The target was a MarR family transcriptional regulator from Nocardioides sp. The site on it combined helical surface with neighbouring strands and loops, and offered a mix of charged and nonpolar side chains.

The target's sequence was: MVNASGSVTEVTEVDEVTELASDLVTRAARLVRELRRRLDLPAGIRVLSVLDEFGPSTVTQLATAYSCSQPTMTGLVNQLLEQDWATKEPHPTDTRASLVVATSAGAAALARARRLNGEAIRARLEQHPSLTTEELRTTVTVLRELLAVPVPEDYE

The binder was a nanobody of 125 residues, which started as: QVQLVETGGGLVQTGGSLRLSCKASGRTSELRAMGWFRQAPGKERDFVAKIWPRTGYTTYADSVKGRFTISRDNASNMVYLLMNNLKPEDTAVYYCAAQARIATRDWTPEDVDYWGQGTQVTVSS

The predicted pose of the binder on its target:
């Protein structure tokens, strides 16, 4: 590390744990993007993944969770309905609202997409000269545990 | 790996009430939904009620809607089934159920990833 006195001092406040955590997110995002592009998975798979996480949801709730406009989400939901991957159900307490709910076919499509992702990673692991199943297990454990920790409301 | 333990079953007269409890332990952060099934003698396990813990959204079988209420205490990983206005046809073994993935609005037993041991509810006429 070269001491850049007088010019750039902000870098010295980032510790190793923060740098590793940042690199983890960057590399994970790149991996997911490459898999999505290579496997050419339907856009609806990502909406099904939100439904898997949150359960029955309104279009507004889906748009918020997916970080897109309501018109964009309405289009994605219509595609799911046309494929019979989701249905609309009456909201139990608000008769003007509808809930989007995954069907058995949608759940199967999500499961297939997740299996394809796993098979692609397995193939890379088999071709790698030294990565082990134990290292993969450790990686999965770390991600699972990080995702179980509540996000502080004031961070940002 | 998740373990589910039910309590609260028993004998009650028609029109009475019972509250079932289910404690989840282990890797409960994996759970997407929890709920209850019941099995009357000689019958298949039938869906009763489900709750999604992230949103608190609930669904019920038509036969119990308006009489049964499912609720959850996220801090304690407890799920409750308050059963009011009980009828003889509610007599069954009640099973706590949990799913790590959500497949459909309606559950079948094949959608369930974890089962409790069951607790007997008997409603006398």
């Amino acid at each position: 590390m070269v001491n850049a006195s007088g010019s750039v001092t902000e870098v010295t406040e980032v510790d190793e744990v923060t740098e590793l955590a940042s690199d983890l997110v960057t590399r994970a995002a790149r991996l997911v993007r490459e898999l999505r592009r290579r496997l050419d998975l339907p856009a609806g798979i990502r909406v099904l993944s939100v439904l898997d996480e949150f359960g029955p949801s309104t279009v507004t709730q889906l748009a918020t969770a997916y970080s897109c406009s309501q018109p964009t989400m309405t289009g994605l939901v219509n595609q799911l309905l046309e494929q019979d991957w989701a249905t609309k159900e009456p909201h139990p307490t608000d008769t003007r609202a509808s809930l989007v709910v995954a069907t058995s076919a949608g759940a199967a499509a999500l499961a297939r997409a997740r299996r394809l992702n796993g098979e692609a990673i397995r193939a890379r692991l088999e071709q790698h000269p030294s990565l082990t199943t134990e290292e993969l297990r450790t990686t999965v454990t770390v991600l699972r545990e990080l995702l179980a920790v509540p996000v502080p409301e004031d961070y940002e | 790996q998740v373990q589910l333990v039910e309590t609260g079953g028993g004998l009650v007269q028609t029109g009475g009430s019972l509250r079932l409890s289910c404690k989840a332990s282990g890797r409960t952060s994996e759970l997407r939904a929890m709920g209850w099934f019941r099995q009357a003698p000689g019958k298949e396990r039938d869906f009763v009620a489900k709750i999604w813990p992230r949103t608190g959204y609930t669904t019920y079988a038509d036969s119990v809607k308006g009489r049964f209420t499912i609720s959850r205490d996220n801090a304690s990983n407890m799920v409750y089934l308050l059963m009011n206005n009980l009828k003889p046809e509610d007599t069954a073994v009640y099973y706590c159920a949990a799913q790590a993935r959500i497949a459909t609005r309606d559950w079948t037993p094949e959608d369930v990833d974890y089962w409790g041991q069951g607790t007997q509810v008997t409603v006398s006429s």

Residues were numbered sequentially along each chain, with no antibody numbering scheme. All structures and binding effects came from computer modelling, and none were measured.

At the start, the nanobody used all three binding loops. CDR1 reached the target's Asp52, Glu53 and Arg144. CDR2 lay along the target's Glu53 to Pro56, while CDR3 met its Asp52, Glu89 and Thr103.

The first round changed the binder's serine 29 to tryptophan, arginine 32 to tyrosine and arginine 101 to glutamine. Ser29 had grazed the target's Ala148, and Arg101 its Asp52. Arg32 had rested against the target's Asp52 and Glu53, forming a salt bridge with Asp52. Predicted affinity fell, and the starting design stayed. The model could not place the variant reliably. Removing positive charge beside an acidic patch may have hurt, but the mutations could not be judged separately.

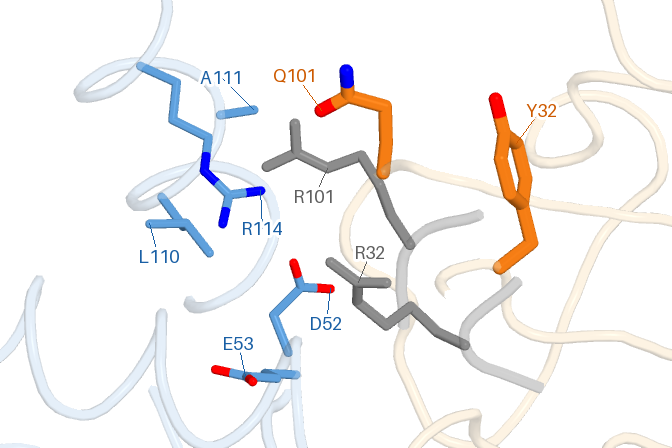
Arginine 101 to glutamine and arginine 32 to tyrosine near the target's Asp52, Glu53 and Arg114, with old side chains gray, new ones orange and target residues blue. The close-ups each come from a single predicted structure, whose polar contacts are dashed; some don't hold up in repeat predictions, and the text doesn't count them.

Next came alanine 103 to serine in CDR3, where the alanine had made no lasting contact with the target. This was predicted to bind better and became the best design so far. The serine made no lasting contact either, but its neighbours gained some: the binder's Ile102 now met the target's Leu110, and its Thr104 met the target's Ala102. The benefit was probably indirect, through how the loop sat.

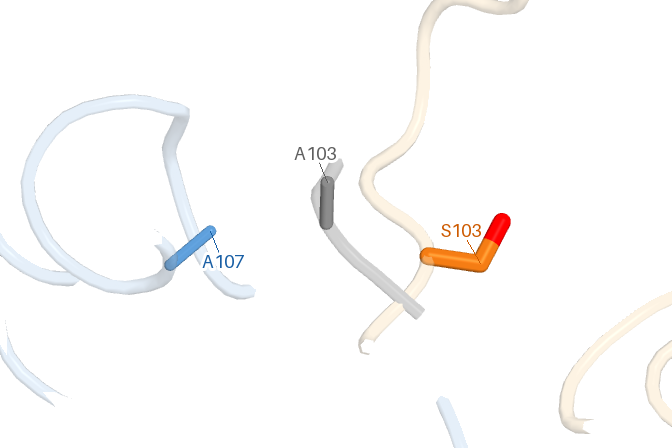
Alanine 103 to serine, shown with the target's Ala107.

The third round combined arginine 27 to glutamate, tyrosine 57 to histidine and isoleucine 102 to asparagine. The binder's Arg27 had leaned on the target's Arg144 despite their like charges, and its Tyr57 on the target's Pro56 and Leu99. Its Ile102 had lain against the target's Asp52, Ala102, Ala107 and Leu110, with a backbone hydrogen bond to Asp52. Predicted affinity fell sharply, and the set was dropped. No dependable pose emerged. A polar asparagine seemed a poor match for that largely nonpolar patch, though any of the mutations could have contributed.

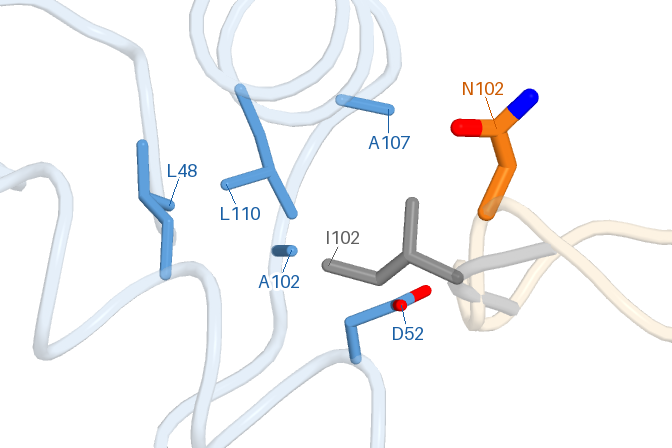
Isoleucine 102 to asparagine among the target's Leu48, Asp52, Ala102, Ala107 and Leu110.

The fourth round changed glutamate 30 to aspartate in CDR1, where the glutamate had formed a salt bridge with the target's Arg144. The mutation was predicted to be harmless, but brought no clear gain and was not kept. Aspartate made the same bridge, suggesting that either length of acidic side chain could reach.

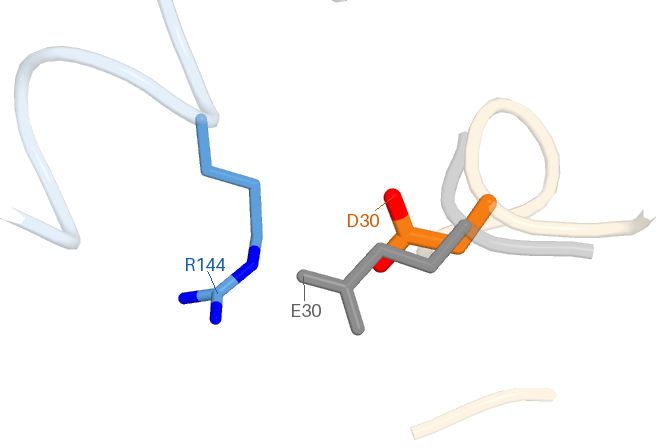
Glutamate 30 to aspartate beside the target's Arg144.

Then came isoleucine 102 to tyrosine on its own, replacing the side chain that sat against the target's Asp52, Ala102, Ala107 and Leu110. The variant was predicted to bind worse and was set aside. Its position on the target was uncertain, so contacts offered no explanation. Tyrosine brought both a ring and a hydroxyl, and this round could not tell their effects apart.

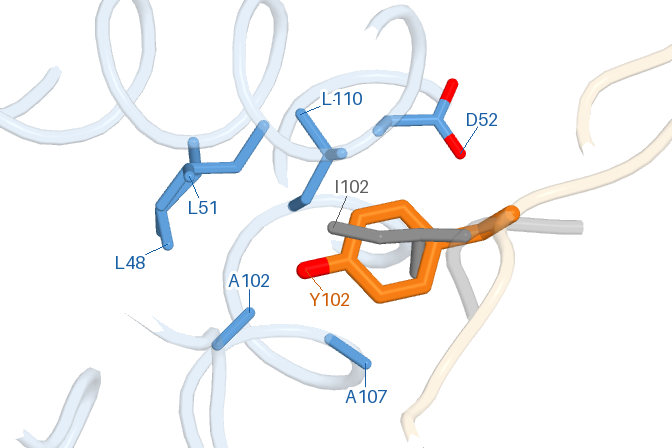
Isoleucine 102 to tyrosine, with the target's Leu48, Leu51, Asp52, Ala102, Ala107 and Leu110.

In CDR2, the sixth round changed threonine 55 to isoleucine. The threonine had touched the target's Phe54 and hydrogen-bonded to its backbone. The mutation was predicted to be very harmful, and threonine stayed. The model found no convincing placement. Isoleucine branches like threonine but has no hydroxyl, so the lost hydrogen bond was a plausible cause.

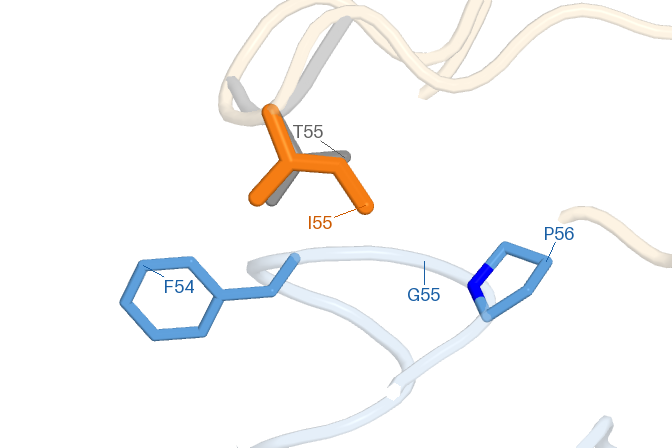
Threonine 55 to isoleucine, laid onto the earlier design's pose beside the target's Phe54, Gly55 and Pro56.

Next door, the binder's arginine 54 went to glycine. The arginine had lain across the target's Glu53 and Phe54, with a salt bridge to Glu53. Predicted affinity hardly moved, and the mutation was not carried forward. Glycine only brushed the target's Phe54, but the binder's Thr55 gained a backbone-to-backbone hydrogen bond with that residue. Either the salt bridge was worth little, or the new bond made up for it.

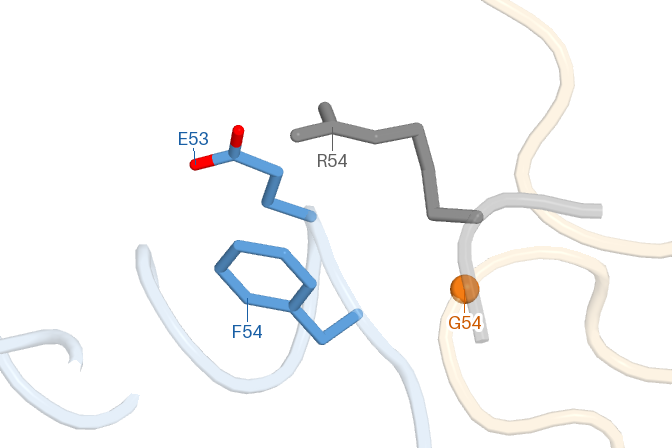
Arginine 54 to glycine, with the target's Glu53 and Phe54.

The eighth round changed threonine 55 to asparagine, again replacing the residue bonded to the backbone of the target's Phe54. Predicted affinity rose, giving a new best design so far. Asparagine hydrogen-bonded to the target's backbone at both Phe54 and Pro56. Taken with the isoleucine result, this suggested that the exposed backbone wanted a polar partner, and that an amide served it more fully than a hydroxyl.

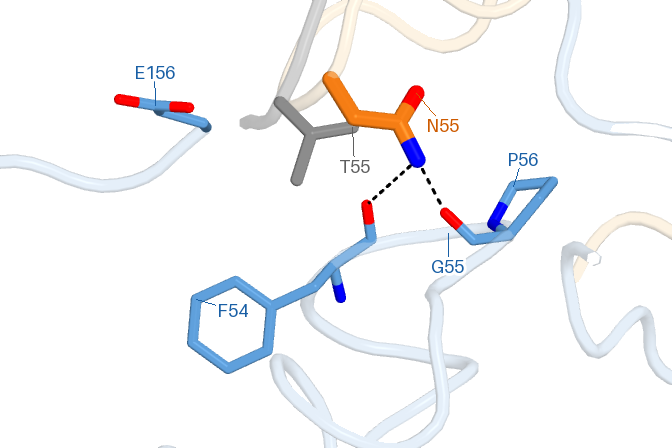
Threonine 55 to asparagine near the target's Phe54, Gly55, Pro56 and Glu156.

Back in CDR3, the ninth round changed isoleucine 102 to phenylalanine. The isoleucine still had its backbone hydrogen bond to the target's Asp52 and its contacts with the nonpolar patch alongside. The mutation was predicted to be helpful and was kept. The ring retained the packing and extended it to the target's Leu48 and Leu51. The backbone bond disappeared, as did the contact between the binder's Arg27 and the target's Arg144. Filling the hydrophobic pocket more completely apparently outweighed both losses.

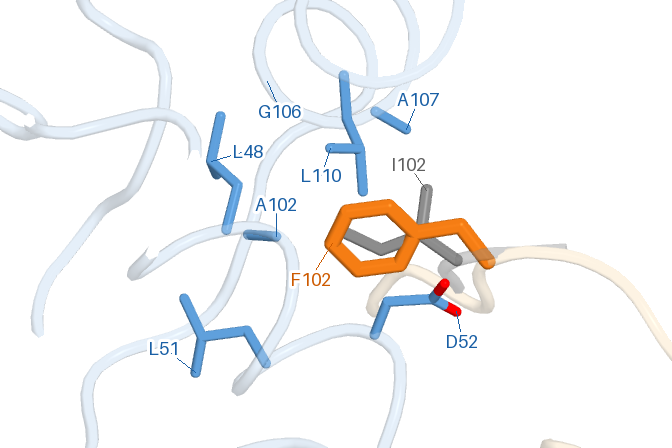
Isoleucine 102 to phenylalanine among target residues including Leu48, Leu51, Ala102, Ala107 and Leu110.

The tenth round combined serine 29 to phenylalanine, glutamate 30 to aspartate and threonine 104 to valine. On the target, Ser29 had skimmed Ala148, Glu30 had paired with Arg144, and Thr104 had rested on Ala102 and Thr103. This design was predicted to bind better, and all three mutations went forward. The binder's Phe29 now lay against the target's Leu147 and Ala148, while Asp30 and Val104 preserved their predecessors' contacts. The binder's Arg32 also picked up contact with the target's Glu53. Since aspartate alone had been neutral earlier, the added nonpolar character at 29 or 104 was the likelier source, though neither was isolated.

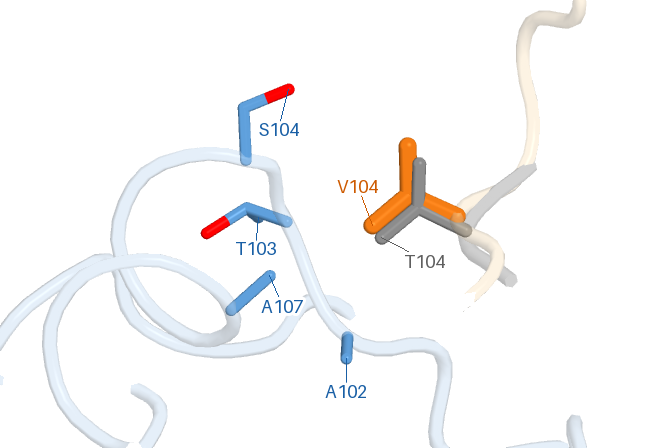
Threonine 104 to valine, with the target's Ala102, Thr103, Ser104 and Ala107.

Round eleven changed phenylalanine 29 to tyrosine, arginine 54 to aspartate and phenylalanine 102 to tyrosine. Phe29 had covered the target's Leu147 and Ala148, Arg54 had paired with its Glu53, and Phe102 had filled its leucine-lined pocket. The variant was predicted to bind far worse and was discarded. It could not be positioned with confidence. Hydroxyls on nonpolar surfaces might have been costly, as might an acid facing the target's Glu53, but their shares were unknown.

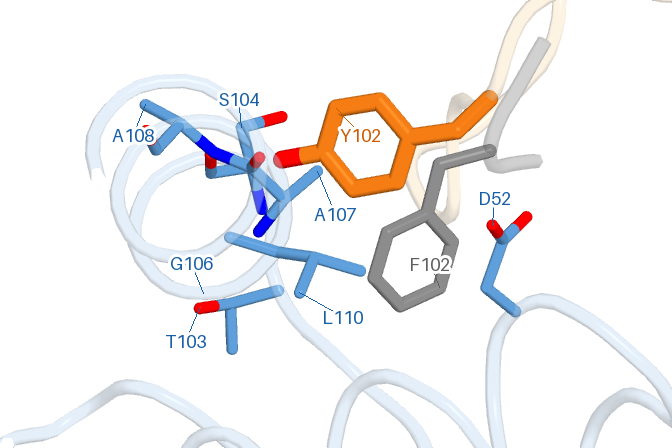
Phenylalanine 102 to tyrosine, laid onto the earlier design's pose near target residues including Asp52, Gly106, Ala107 and Leu110.

Round twelve made phenylalanine 102 to tyrosine alone, altering the ring that touched the target's Leu48, Leu51, Asp52, Ala102, Ala107 and Leu110. Predicted affinity fell steeply, so phenylalanine stayed. Tyrosine hydrogen-bonded to the backbone of the target's Ala102, but lost Leu48 and Leu110. The binder's Val104 also came away from the target's Ala102 and Thr103, and its Arg32 from the target's Glu53. Accommodating the hydroxyl seemed to shift the ring and its loop, costing more than the new bond returned. That also fitted tyrosine's earlier result against isoleucine.

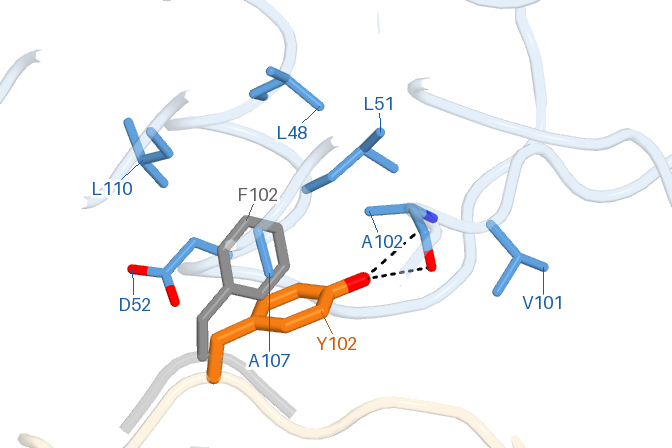
Phenylalanine 102 to tyrosine among target residues including Leu48, Leu51, Val101, Ala102 and Leu110.

Round thirteen brought arginine 54 to leucine, phenylalanine 102 to leucine and valine 104 to asparagine. Arg54 had bridged to the target's Glu53, Phe102 had occupied the pocket, and Val104 had sat on the target's Ala102 and Thr103. Together they were predicted to be very harmful, and none was kept. The binder's Leu54 still touched the target's Glu53 and Phe54, without the salt bridge. Its Leu102 regained the backbone bond to the target's Asp52 but missed Leu48 and Leu51, and its Asn104 made only glancing contact. Because glycine had been tolerated at 54, poorer CDR3 packing was the more likely explanation.

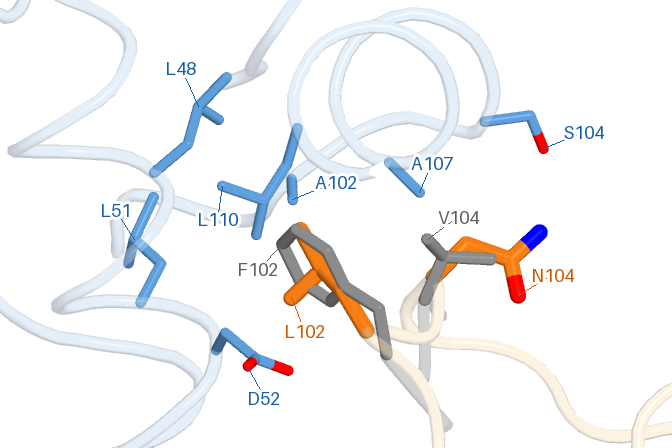
Phenylalanine 102 to leucine and valine 104 to asparagine, with target residues including Leu48, Leu51, Ala102, Ser104 and Leu110.

Round fourteen changed arginine 32 to proline in CDR1. By then the arginine lay against the target's Asp52 and Glu53, holding Asp52 through both a salt bridge and a hydrogen bond to its backbone. Predicted affinity dropped a long way, and the mutation was rejected. Proline scarcely reached the target's Asp52. The binder's Asn55 also lost contact with the target's Gly55, and its Val104 with the target's Ala102. Either the missing arginine or proline's rigid backbone could have been responsible.

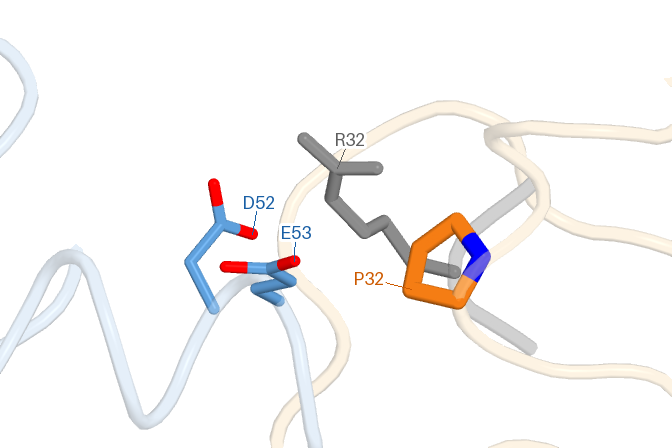
Arginine 32 to proline beside the target's Asp52 and Glu53.

Arginine 32 to alanine followed, replacing the same partner of the target's Asp52 and Glu53. It was predicted to bind much worse, and arginine remained. Alanine kept no steady hold on the target, and the binder's Asn55 again left the target's Gly55. Since alanine lacks proline's backbone constraint, both results pointed to the loss of the long, positive side chain.

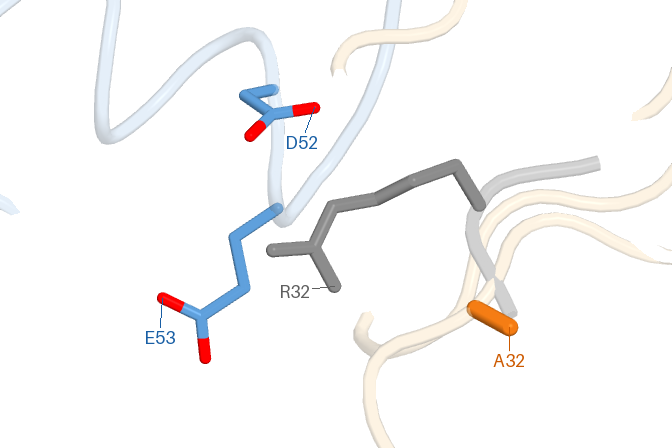
Arginine 32 to alanine, with the target's Asp52 and Glu53.

Round sixteen changed phenylalanine 29 to methionine, where the ring had rested on the target's Leu147 and Ala148. Predicted affinity was about the same, and phenylalanine was retained. Methionine touched the target's Arg144 and Ala148 instead. Contacts also lapsed between the binder's Arg32 and the target's Glu53, and between its Asn55 and the target's Gly55. This surface seemed to accept more than one shape of sizeable nonpolar side chain.

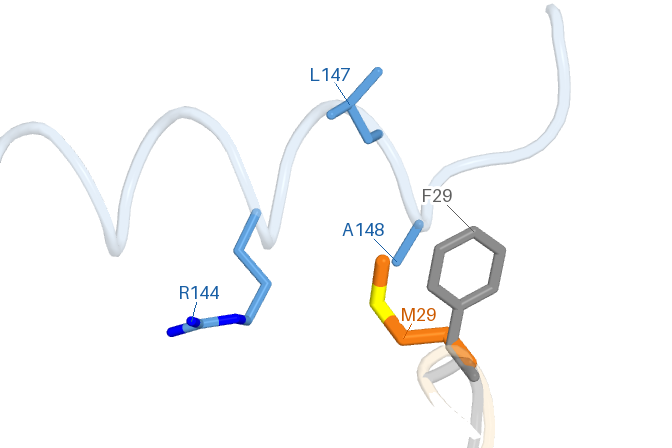
Phenylalanine 29 to methionine near the target's Arg144, Leu147 and Ala148.

The best design overall was the one from round ten. It carried serine 29 to phenylalanine, glutamate 30 to aspartate, threonine 55 to asparagine, isoleucine 102 to phenylalanine, alanine 103 to serine and threonine 104 to valine. It was predicted to bind far better than the start, with a confidently modelled interface.

Its sequence was: QVQLVETGGGLVQTGGSLRLSCKASGRTFDLRAMGWFRQAPGKERDFVAKIWPRNGYTTYADSVKGRFTISRDNASNMVYLLMNNLKPEDTAVYYCAAQARFSVRDWTPEDVDYWGQGTQVTVSS

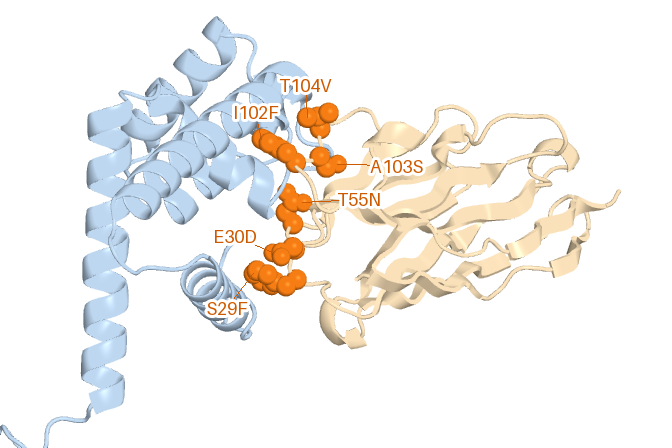
The whole final complex, with the target pale blue, the binder pale orange and the side chains that differ from the start as orange spheres.

So what did this target want from a binder? The predictions favored an interface carried by binder positions 102, 32 and 55. They favored phenylalanine at 102 to fill the pocket lined by the target's Leu48, Leu51, Ala107 and Leu110, arginine at 32 to grip the target's Asp52, and asparagine at 55 to bond with the target's backbone at Phe54 and Pro56.

Around that core, they favored serine at 103, probably for loop positioning, and accepted either acid at 30 opposite the target's Arg144. Phenylalanine or methionine suited 29 and valine suited 104, though the gain there was shown only in combination. Arginine at 54 appeared dispensable. The binder's Trp52 on the target's Gly55 and Pro56, its Tyr57 on Pro56, Pro92 and Leu99, and its Arg105 paired with Glu89 also lined the interface, but were never tested singly.

The predictions argued against a hydroxyl on the ring at 102, a nonpolar replacement such as isoleucine at 55, and any short, uncharged substitute for the arginine at 32.